Side-chain replacements in a minibinder against a GyrI-like protein

The binder covered a surface where helices and loops of the target border a set of strands, bringing aliphatic and aromatic side chains together with scattered acidic and basic ones. The target was a GyrI-like domain-containing protein from Bacillaceae, possibly a single domain of it, and the binder was an 86-residue miniprotein with four helices. Every structure and binding outcome here came from prediction, and none was measured.

Target sequence: MITRNIKVKKIGELKLIGIRVVCPGDQYIIEIPKAASKLKERVHEIKDLINKQIQLGAFIAEDTTGDLDGYWVGMEVEKIEVIPPGMVSLTIPPQTYVSSFYQGTNHGIRDAYRDMHEWAEINGYARRRDLWHLEKFYRFDSGEQVEVELLDTVESK

Starting binder sequence: QLSASQLFNRFLRSHDYFAAFMSIYMDVMAYGGGDAEELLENAAEKLRELREKVAESGGEFDEEEMEEEFERILDEFEEELEELKQ

In the starting model, binder helix 2 laid Phe18, Phe21 and Met22 against a hydrophobic patch that included target Tyr28, Ile29, Ile32, Phe59 and Tyr71. Helices 1 and 3 met the region around target Gly25 and Asp26, helix 1 also reached the loop around target Asp63, and helix 4 faced target Arg110. Each candidate carried one or two replacements in the binder and was compared with the template, meaning the best design up to that point. The starting binder was the first template.

Candidate 1. Glutamate 41 to valine, in helix 3, was computed to be neutral. The glutamate had only grazed target Ile30, and the valine did the same. A hydrophobic side chain could in principle suit an isoleucine neighbor, but this position seemed too peripheral to benefit. The template was kept.

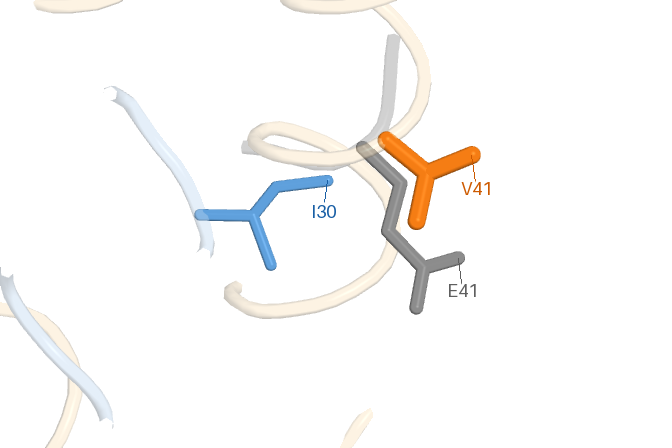
Glutamate 41 to valine beside target Ile30, with the old side chain in gray, the new one in orange and the target in blue. Throughout, dashed lines are the polar contacts of just the one model drawn; the description keeps to bonds found in a majority of the models.

Candidate 2. Alanine 19 to isoleucine and methionine 22 to phenylalanine, both in helix 2, were together computed to be unfavorable. Binder Ile19 kept the alanine's packing on target Tyr113 and Glu135 and added Ile109, Phe137 and Val148, but its backbone no longer hydrogen-bonded to Glu135. Binder Phe22 kept the methionine's partners, including target Ile32, Val73 and Phe137, and also reached Gln55. The bulkier, stiffer pair may have crowded an already close fit, though their effects could not be separated. Neither was carried forward.

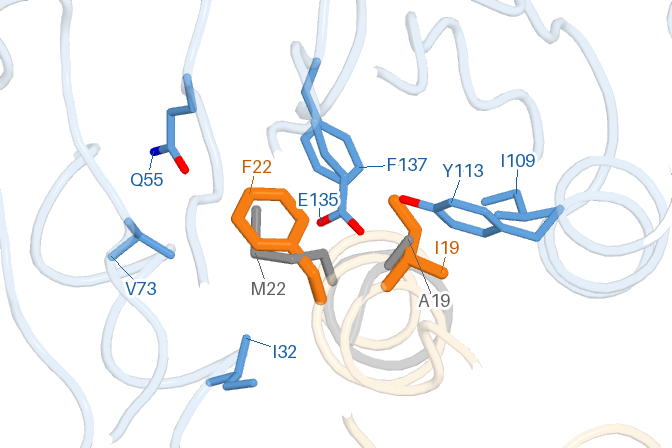
Alanine 19 to isoleucine and methionine 22 to phenylalanine, among target Ile32, Gln55, Val73, Ile109, Tyr113, Glu135 and Phe137.

Candidate 3. For alanine 30 to glycine, in helix 2, the computed effect was negligible. The alanine had brushed target Gly143, while the glycine had no lasting contact. Glycine generally weakens a helix, but neither that tendency nor the loss of so marginal a contact showed in the outcome. The template stood.

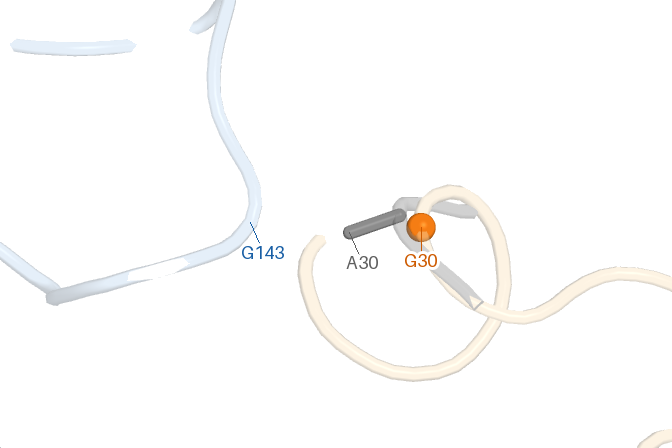
Alanine 30 to glycine near target Gly143.

Candidate 4. Phenylalanine 21 to isoleucine, in helix 2, was computed to be unfavorable. Both side chains packed on target Tyr28 and Ile29, but the isoleucine traded target Ile32 for Pro33, and binder Ile24 lost its contact with target Ile29. A broad aromatic ring probably covered this patch better than a shorter, branched side chain could. Binder Phe21 was retained.

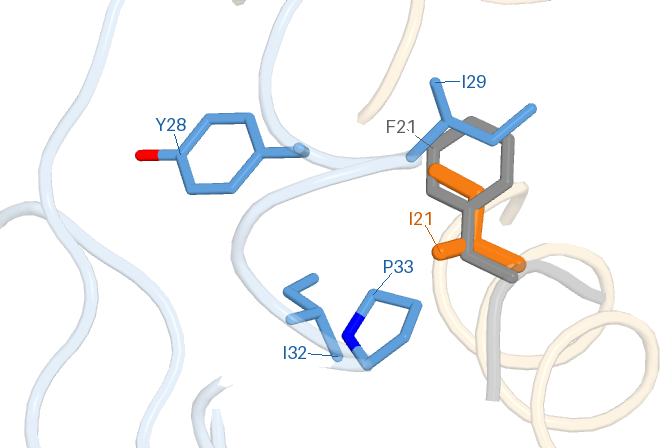
Phenylalanine 21 to isoleucine against target Tyr28, Ile29, Ile32 and Pro33.

Candidate 5. In helix 1, phenylalanine 8 to tyrosine made little computed difference. The phenylalanine had rested on target Gly25 and Asp26, and the tyrosine rested on Gly25 alone. Glycine leaves its backbone exposed for a ring to lie against, which either residue could apparently do, and the added hydroxyl found no hydrogen-bond partner on the target. The template was unchanged.

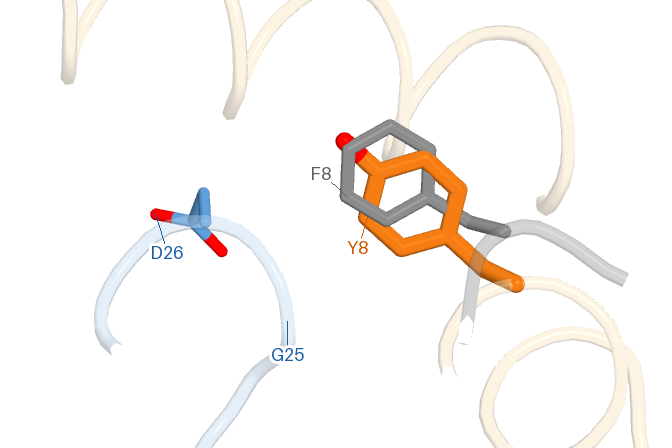
Phenylalanine 8 to tyrosine beside target Gly25 and Asp26.

Candidate 6. The computed effect of phenylalanine 18 to arginine, in helix 2, was unfavorable. The ring had sat among target Tyr28, Ile32, Phe59 and Tyr71, whereas the arginine held only Phe59 and Tyr71 and formed no salt bridge. The likely cost was poorer filling of a hydrophobic pocket, together with an unpaired charge inside it. The replacement was dropped.

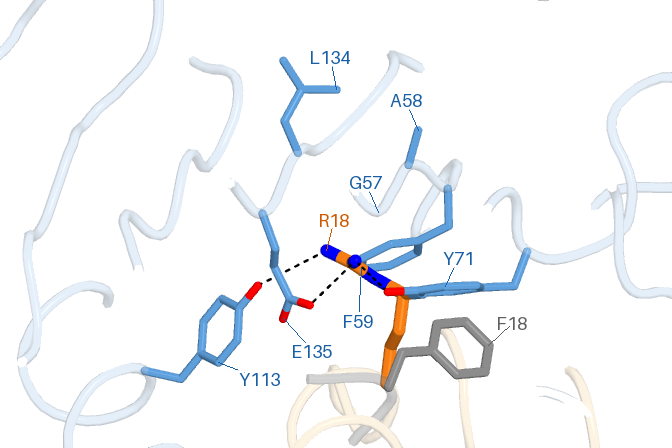
Phenylalanine 18 to arginine, with target Phe59, Tyr71, Tyr113 and Glu135 among the surrounding residues.

Candidate 7. Phenylalanine 8 to tyrosine in helix 1, combined with arginine 51 to valine in helix 3, was computed to be unfavorable. Binder Tyr8 again lay on target Gly25 alone. Binder Arg51 had formed a salt bridge with target Asp26, but the short, uncharged valine made no steady contact with the target. Because the tyrosine by itself had been neutral in candidate 5, the missing salt bridge was the probable cause. The template stayed as it was.

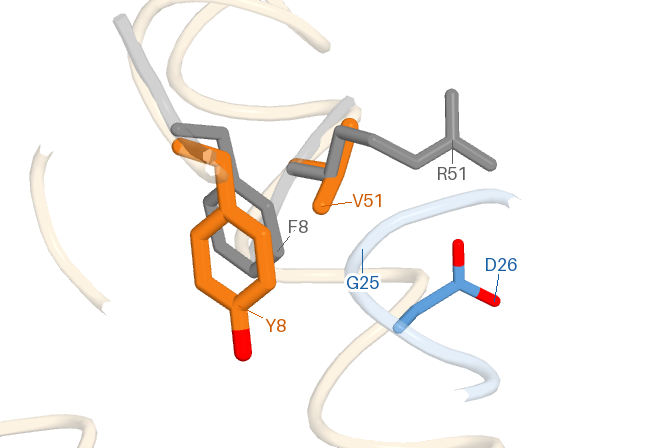
Phenylalanine 8 to tyrosine and arginine 51 to valine, with target Gly25 and Asp26.

Candidate 8. Pairing phenylalanine 18 to tryptophan in helix 2 with alanine 44 to asparagine in helix 3 gave an unfavorable computed result. The tryptophan kept the phenylalanine's contacts with target Tyr28, Ile32, Phe59 and Tyr71, but binder Met22 lost its own with Ile32 and Tyr71, as though displaced by the larger ring. Binder Ala44 had packed on target Ile30, while the polar asparagine only skimmed it and its neighbors. Either replacement could have been responsible, and both were set aside.

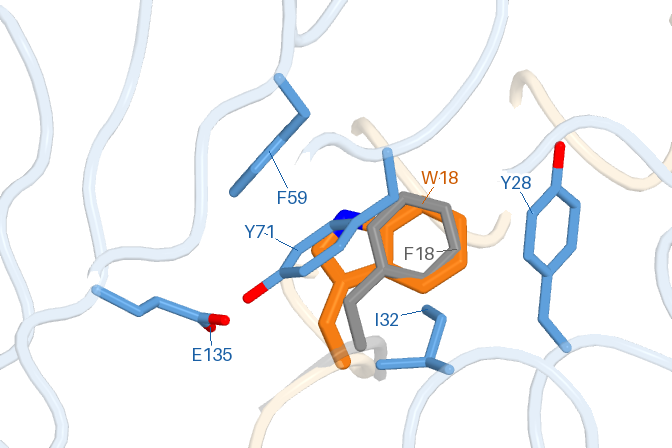
Phenylalanine 18 to tryptophan amid target Tyr28, Ile32, Phe59, Tyr71 and Glu135.

Candidate 9. Phenylalanine 8 to tryptophan in helix 1 and glutamate 71 to methionine in helix 4 were jointly computed to be strongly unfavorable. The tryptophan lay on target Gly25 without touching Asp26. The methionine still packed on target Arg110 but, having no charge, could not keep the glutamate's salt bridge. Elsewhere, binder Arg10 lost its salt bridge to target Asp63. The lost charge pairs and the extra bulk on helix 1 were all plausible contributors. The template was kept.

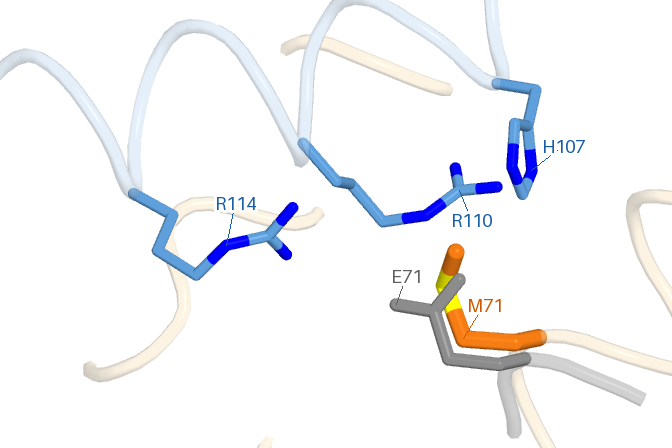
Glutamate 71 to methionine near target His107, Arg110 and Arg114.

Candidate 10. With arginine 10 to tyrosine in helix 1 and leucine 47 to arginine in helix 3, the computed outcome was strongly unfavorable. In the template, binder Arg10 had formed a salt bridge with target Asp63, and binder Leu47 had packed on target Asp26 and Ile29. The candidate could not be placed reliably on the target, so its contacts were unknown. Removing a charge pair and putting a charge into a packed site might each have hurt. Neither replacement was adopted.

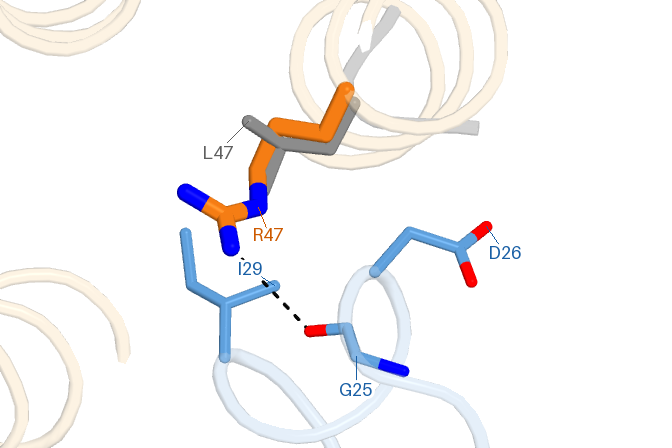
Leucine 47 to arginine, drawn with target Gly25, Asp26 and Ile29.

Candidate 11. Glutamate 41 to glutamine in helix 3, together with glutamate 71 to methionine in helix 4, was computed to be unfavorable. Binder position 41 stayed in faint contact with target Ile30. Binder Met71 again packed on target Arg110 without a salt bridge, and this time binder Glu78 lost its bridge to that arginine too. Position 41 had tolerated valine, so suspicion fell on the weakened acidic cluster around Arg110, although the methionine was not tested alone. The template remained in place.

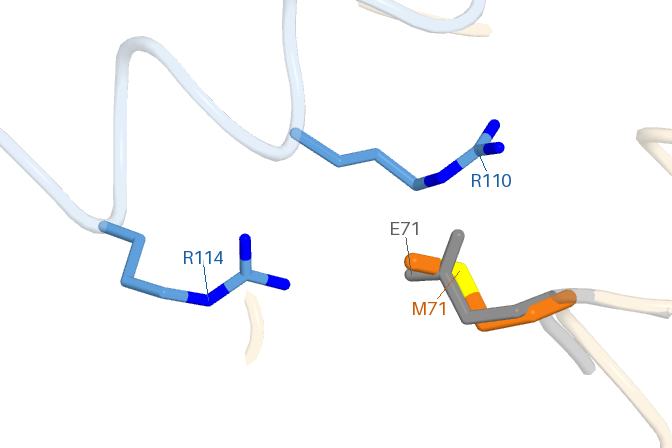
Glutamate 71 to methionine beside target Arg110 and Arg114.

Candidate 12. Arginine 13 to lysine in helix 1, together with alanine 20 to glutamate in helix 2, was computed to be favorable. The lysine gave up the arginine's hydrogen bonds to target Thr64 and the Glu62 backbone, but kept the Asp69 salt bridge and the Ala61 packing, and added packing on target Phe59. Binder Ala20 had scarcely reached target Ile109 and Arg110, whereas the longer, acidic Glu20 packed on Arg110 and formed a salt bridge with it. That new charge pair was an appealing explanation, but the credit belonged to both replacements jointly. This candidate became the template.

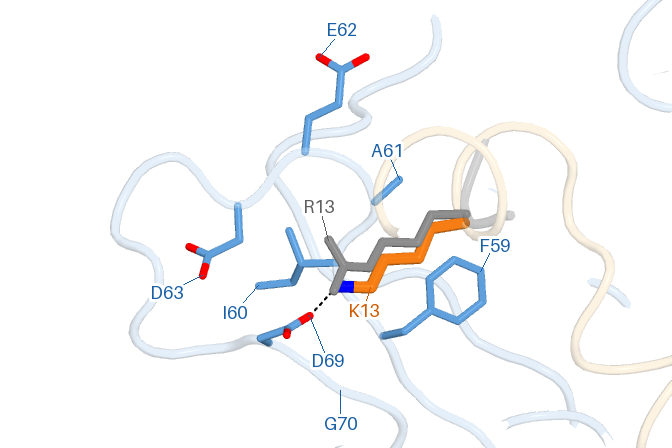
Arginine 13 to lysine alongside target Phe59, Ala61, Glu62, Asp63 and Asp69.

Candidate 13. Phenylalanine 21 to tyrosine, in helix 2, was computed to be about neutral. The tyrosine packed on target Tyr28 and Ile29, just as the phenylalanine did in the new template. Set beside the isoleucine of candidate 4, this suggested that the site preferred an aromatic ring and was indifferent to a hydroxyl. The template kept its phenylalanine.

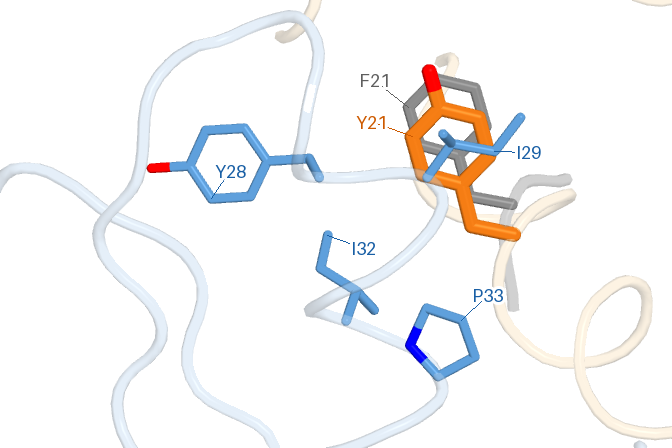
Phenylalanine 21 to tyrosine against target Tyr28, Ile29, Ile32 and Pro33.

Candidate 14. In the loop between helices 1 and 2, aspartate 16 to tryptophan was computed to be unfavorable. The aspartate had packed on target Tyr113, hydrogen-bonded to His117 and formed a salt bridge with Arg127, despite lying near the like charge of Asp152. The tryptophan packed broadly on target Phe59, Tyr113, His117, His133 and Asp152, but made neither polar interaction. Extra surface contact apparently could not substitute for a well-placed carboxylate. The replacement was not kept.

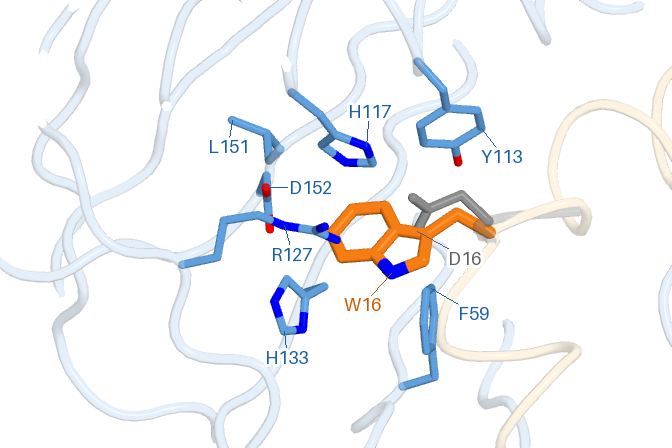
Aspartate 16 to tryptophan among target Phe59, Tyr113, His117, Arg127, His133 and Asp152.

Candidate 15. Isoleucine 24 to leucine, in helix 2, was computed to be favorable. Both side chains made only glancing contact with target Asn106, so direct contacts did not explain the result. Nearby, binder Tyr25 gained packing on target Ile30 and binder Met26 on target Pro33, while binder Tyr17 lost target Arg110 and Met26 lost target Asp141. Leucine generally suits a helix better than isoleucine does, and it may have let helix 2 settle differently. This candidate became the template, carrying Lys13, Glu20 and Leu24.

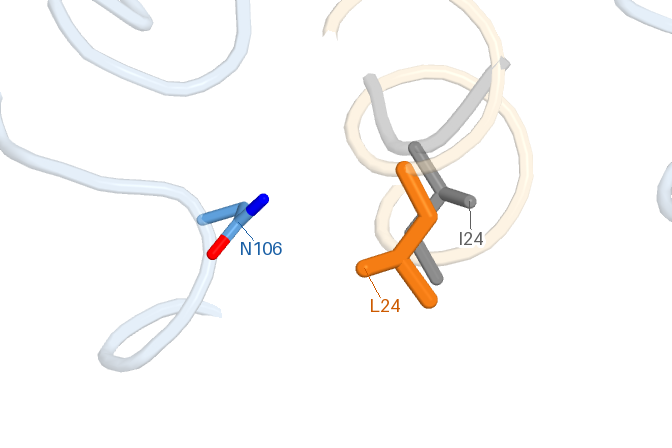
Isoleucine 24 to leucine near target Asn106.

Candidate 16. Serine 5 to aspartate in helix 1, along with aspartate 16 to glycine in the following loop, gave an unfavorable computed result. The serine had made no steady target contact, and binder Asp5 only brushed target Pro24 and Gly25. Binder Gly16 lost the hydrogen bond to target His117 and the salt bridge with Arg127, and merely skimmed Ile109 and Tyr113. Binder Asn9 also lost its hydrogen bond to the target Gly25 backbone. This candidate alone could not apportion the cost, and the template stood.

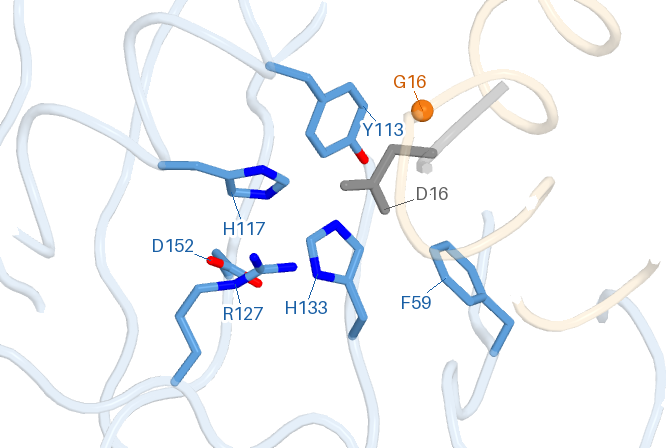
Aspartate 16 to glycine, with target Phe59, Tyr113, His117, Arg127, His133 and Asp152.

Candidate 17. On its own, aspartate 16 to glycine was computed to be unfavorable. The loop again lost its links to target His117 and Arg127, and a new hydrogen bond from binder Lys13 to the target Ile60 backbone did not compensate. The glycine was therefore enough to account for the direction of candidate 16. Since a very large and a very small residue had both fared worse here, the aspartate's polar interactions seemed to matter more than its size. The template was kept.

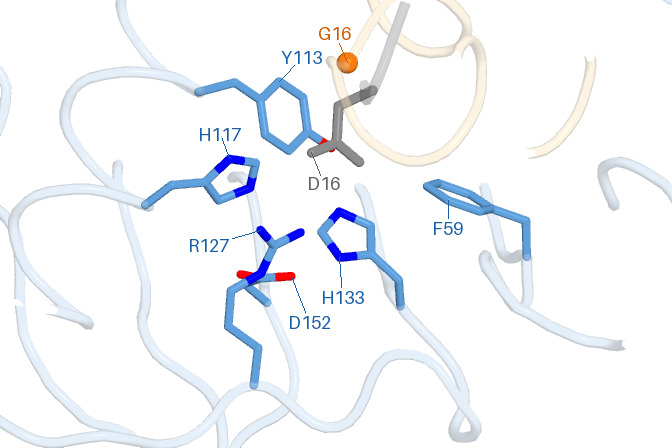
Aspartate 16 to glycine as a single replacement, near target Tyr113, His117, Arg127 and Asp152.

The best design overall was candidate 15, which combined arginine 13 to lysine, alanine 20 to glutamate and isoleucine 24 to leucine. It was computed to be far more favorable than the starting binder, and its interface was predicted with confidence.

Final binder sequence: QLSASQLFNRFLKSHDYFAEFMSLYMDVMAYGGGDAEELLENAAEKLRELREKVAESGGEFDEEEMEEEFERILDEFEEELEELKQ

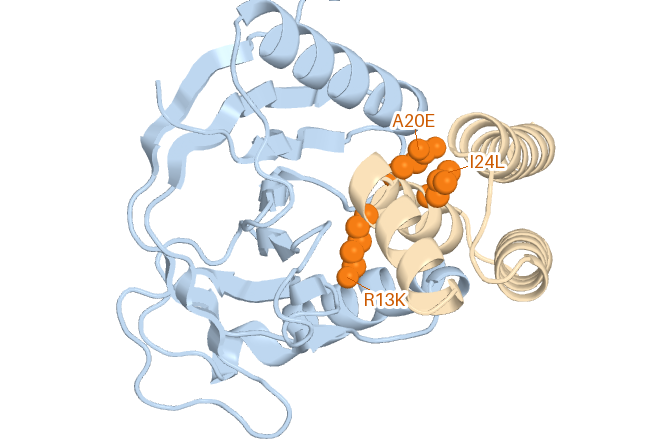
The whole final complex, with the target in pale blue, the binder in pale orange and the side chains that differ from the start as orange spheres.

For this target, the predictions favored a closely fitted hydrophobic face on binder helix 2. Phenylalanine at position 18 suited the pocket of target Tyr28, Ile32, Phe59 and Tyr71, and either phenylalanine or tyrosine at position 21 suited target Tyr28 and Ile29. Binder Ala19, Met22, Tyr25 and Met26 completed that face against target Pro33, Phe137 and Phe140, and leucine was preferred to isoleucine at position 24.

Around this core, the predictions favored complementary charges. The clearest case was aspartate at binder position 16, facing target His117 and Arg127. With less direct support, they also favored acidic residues at binder positions 20 and 71 for target Arg110, arginine at 51 for target Asp26, and lysine at 13 for target Asp69. Binder positions 30 and 41 tolerated the changes tried, and position 8 accepted tyrosine, all without computed gain. The changes to avoid were putting a charge into the aromatic pocket, losing the ring at position 21 and removing the acid at position 16. Paired replacements also cautioned against breaking the other salt bridges and against adding bulk to the core, where more contact did not mean stronger predicted binding.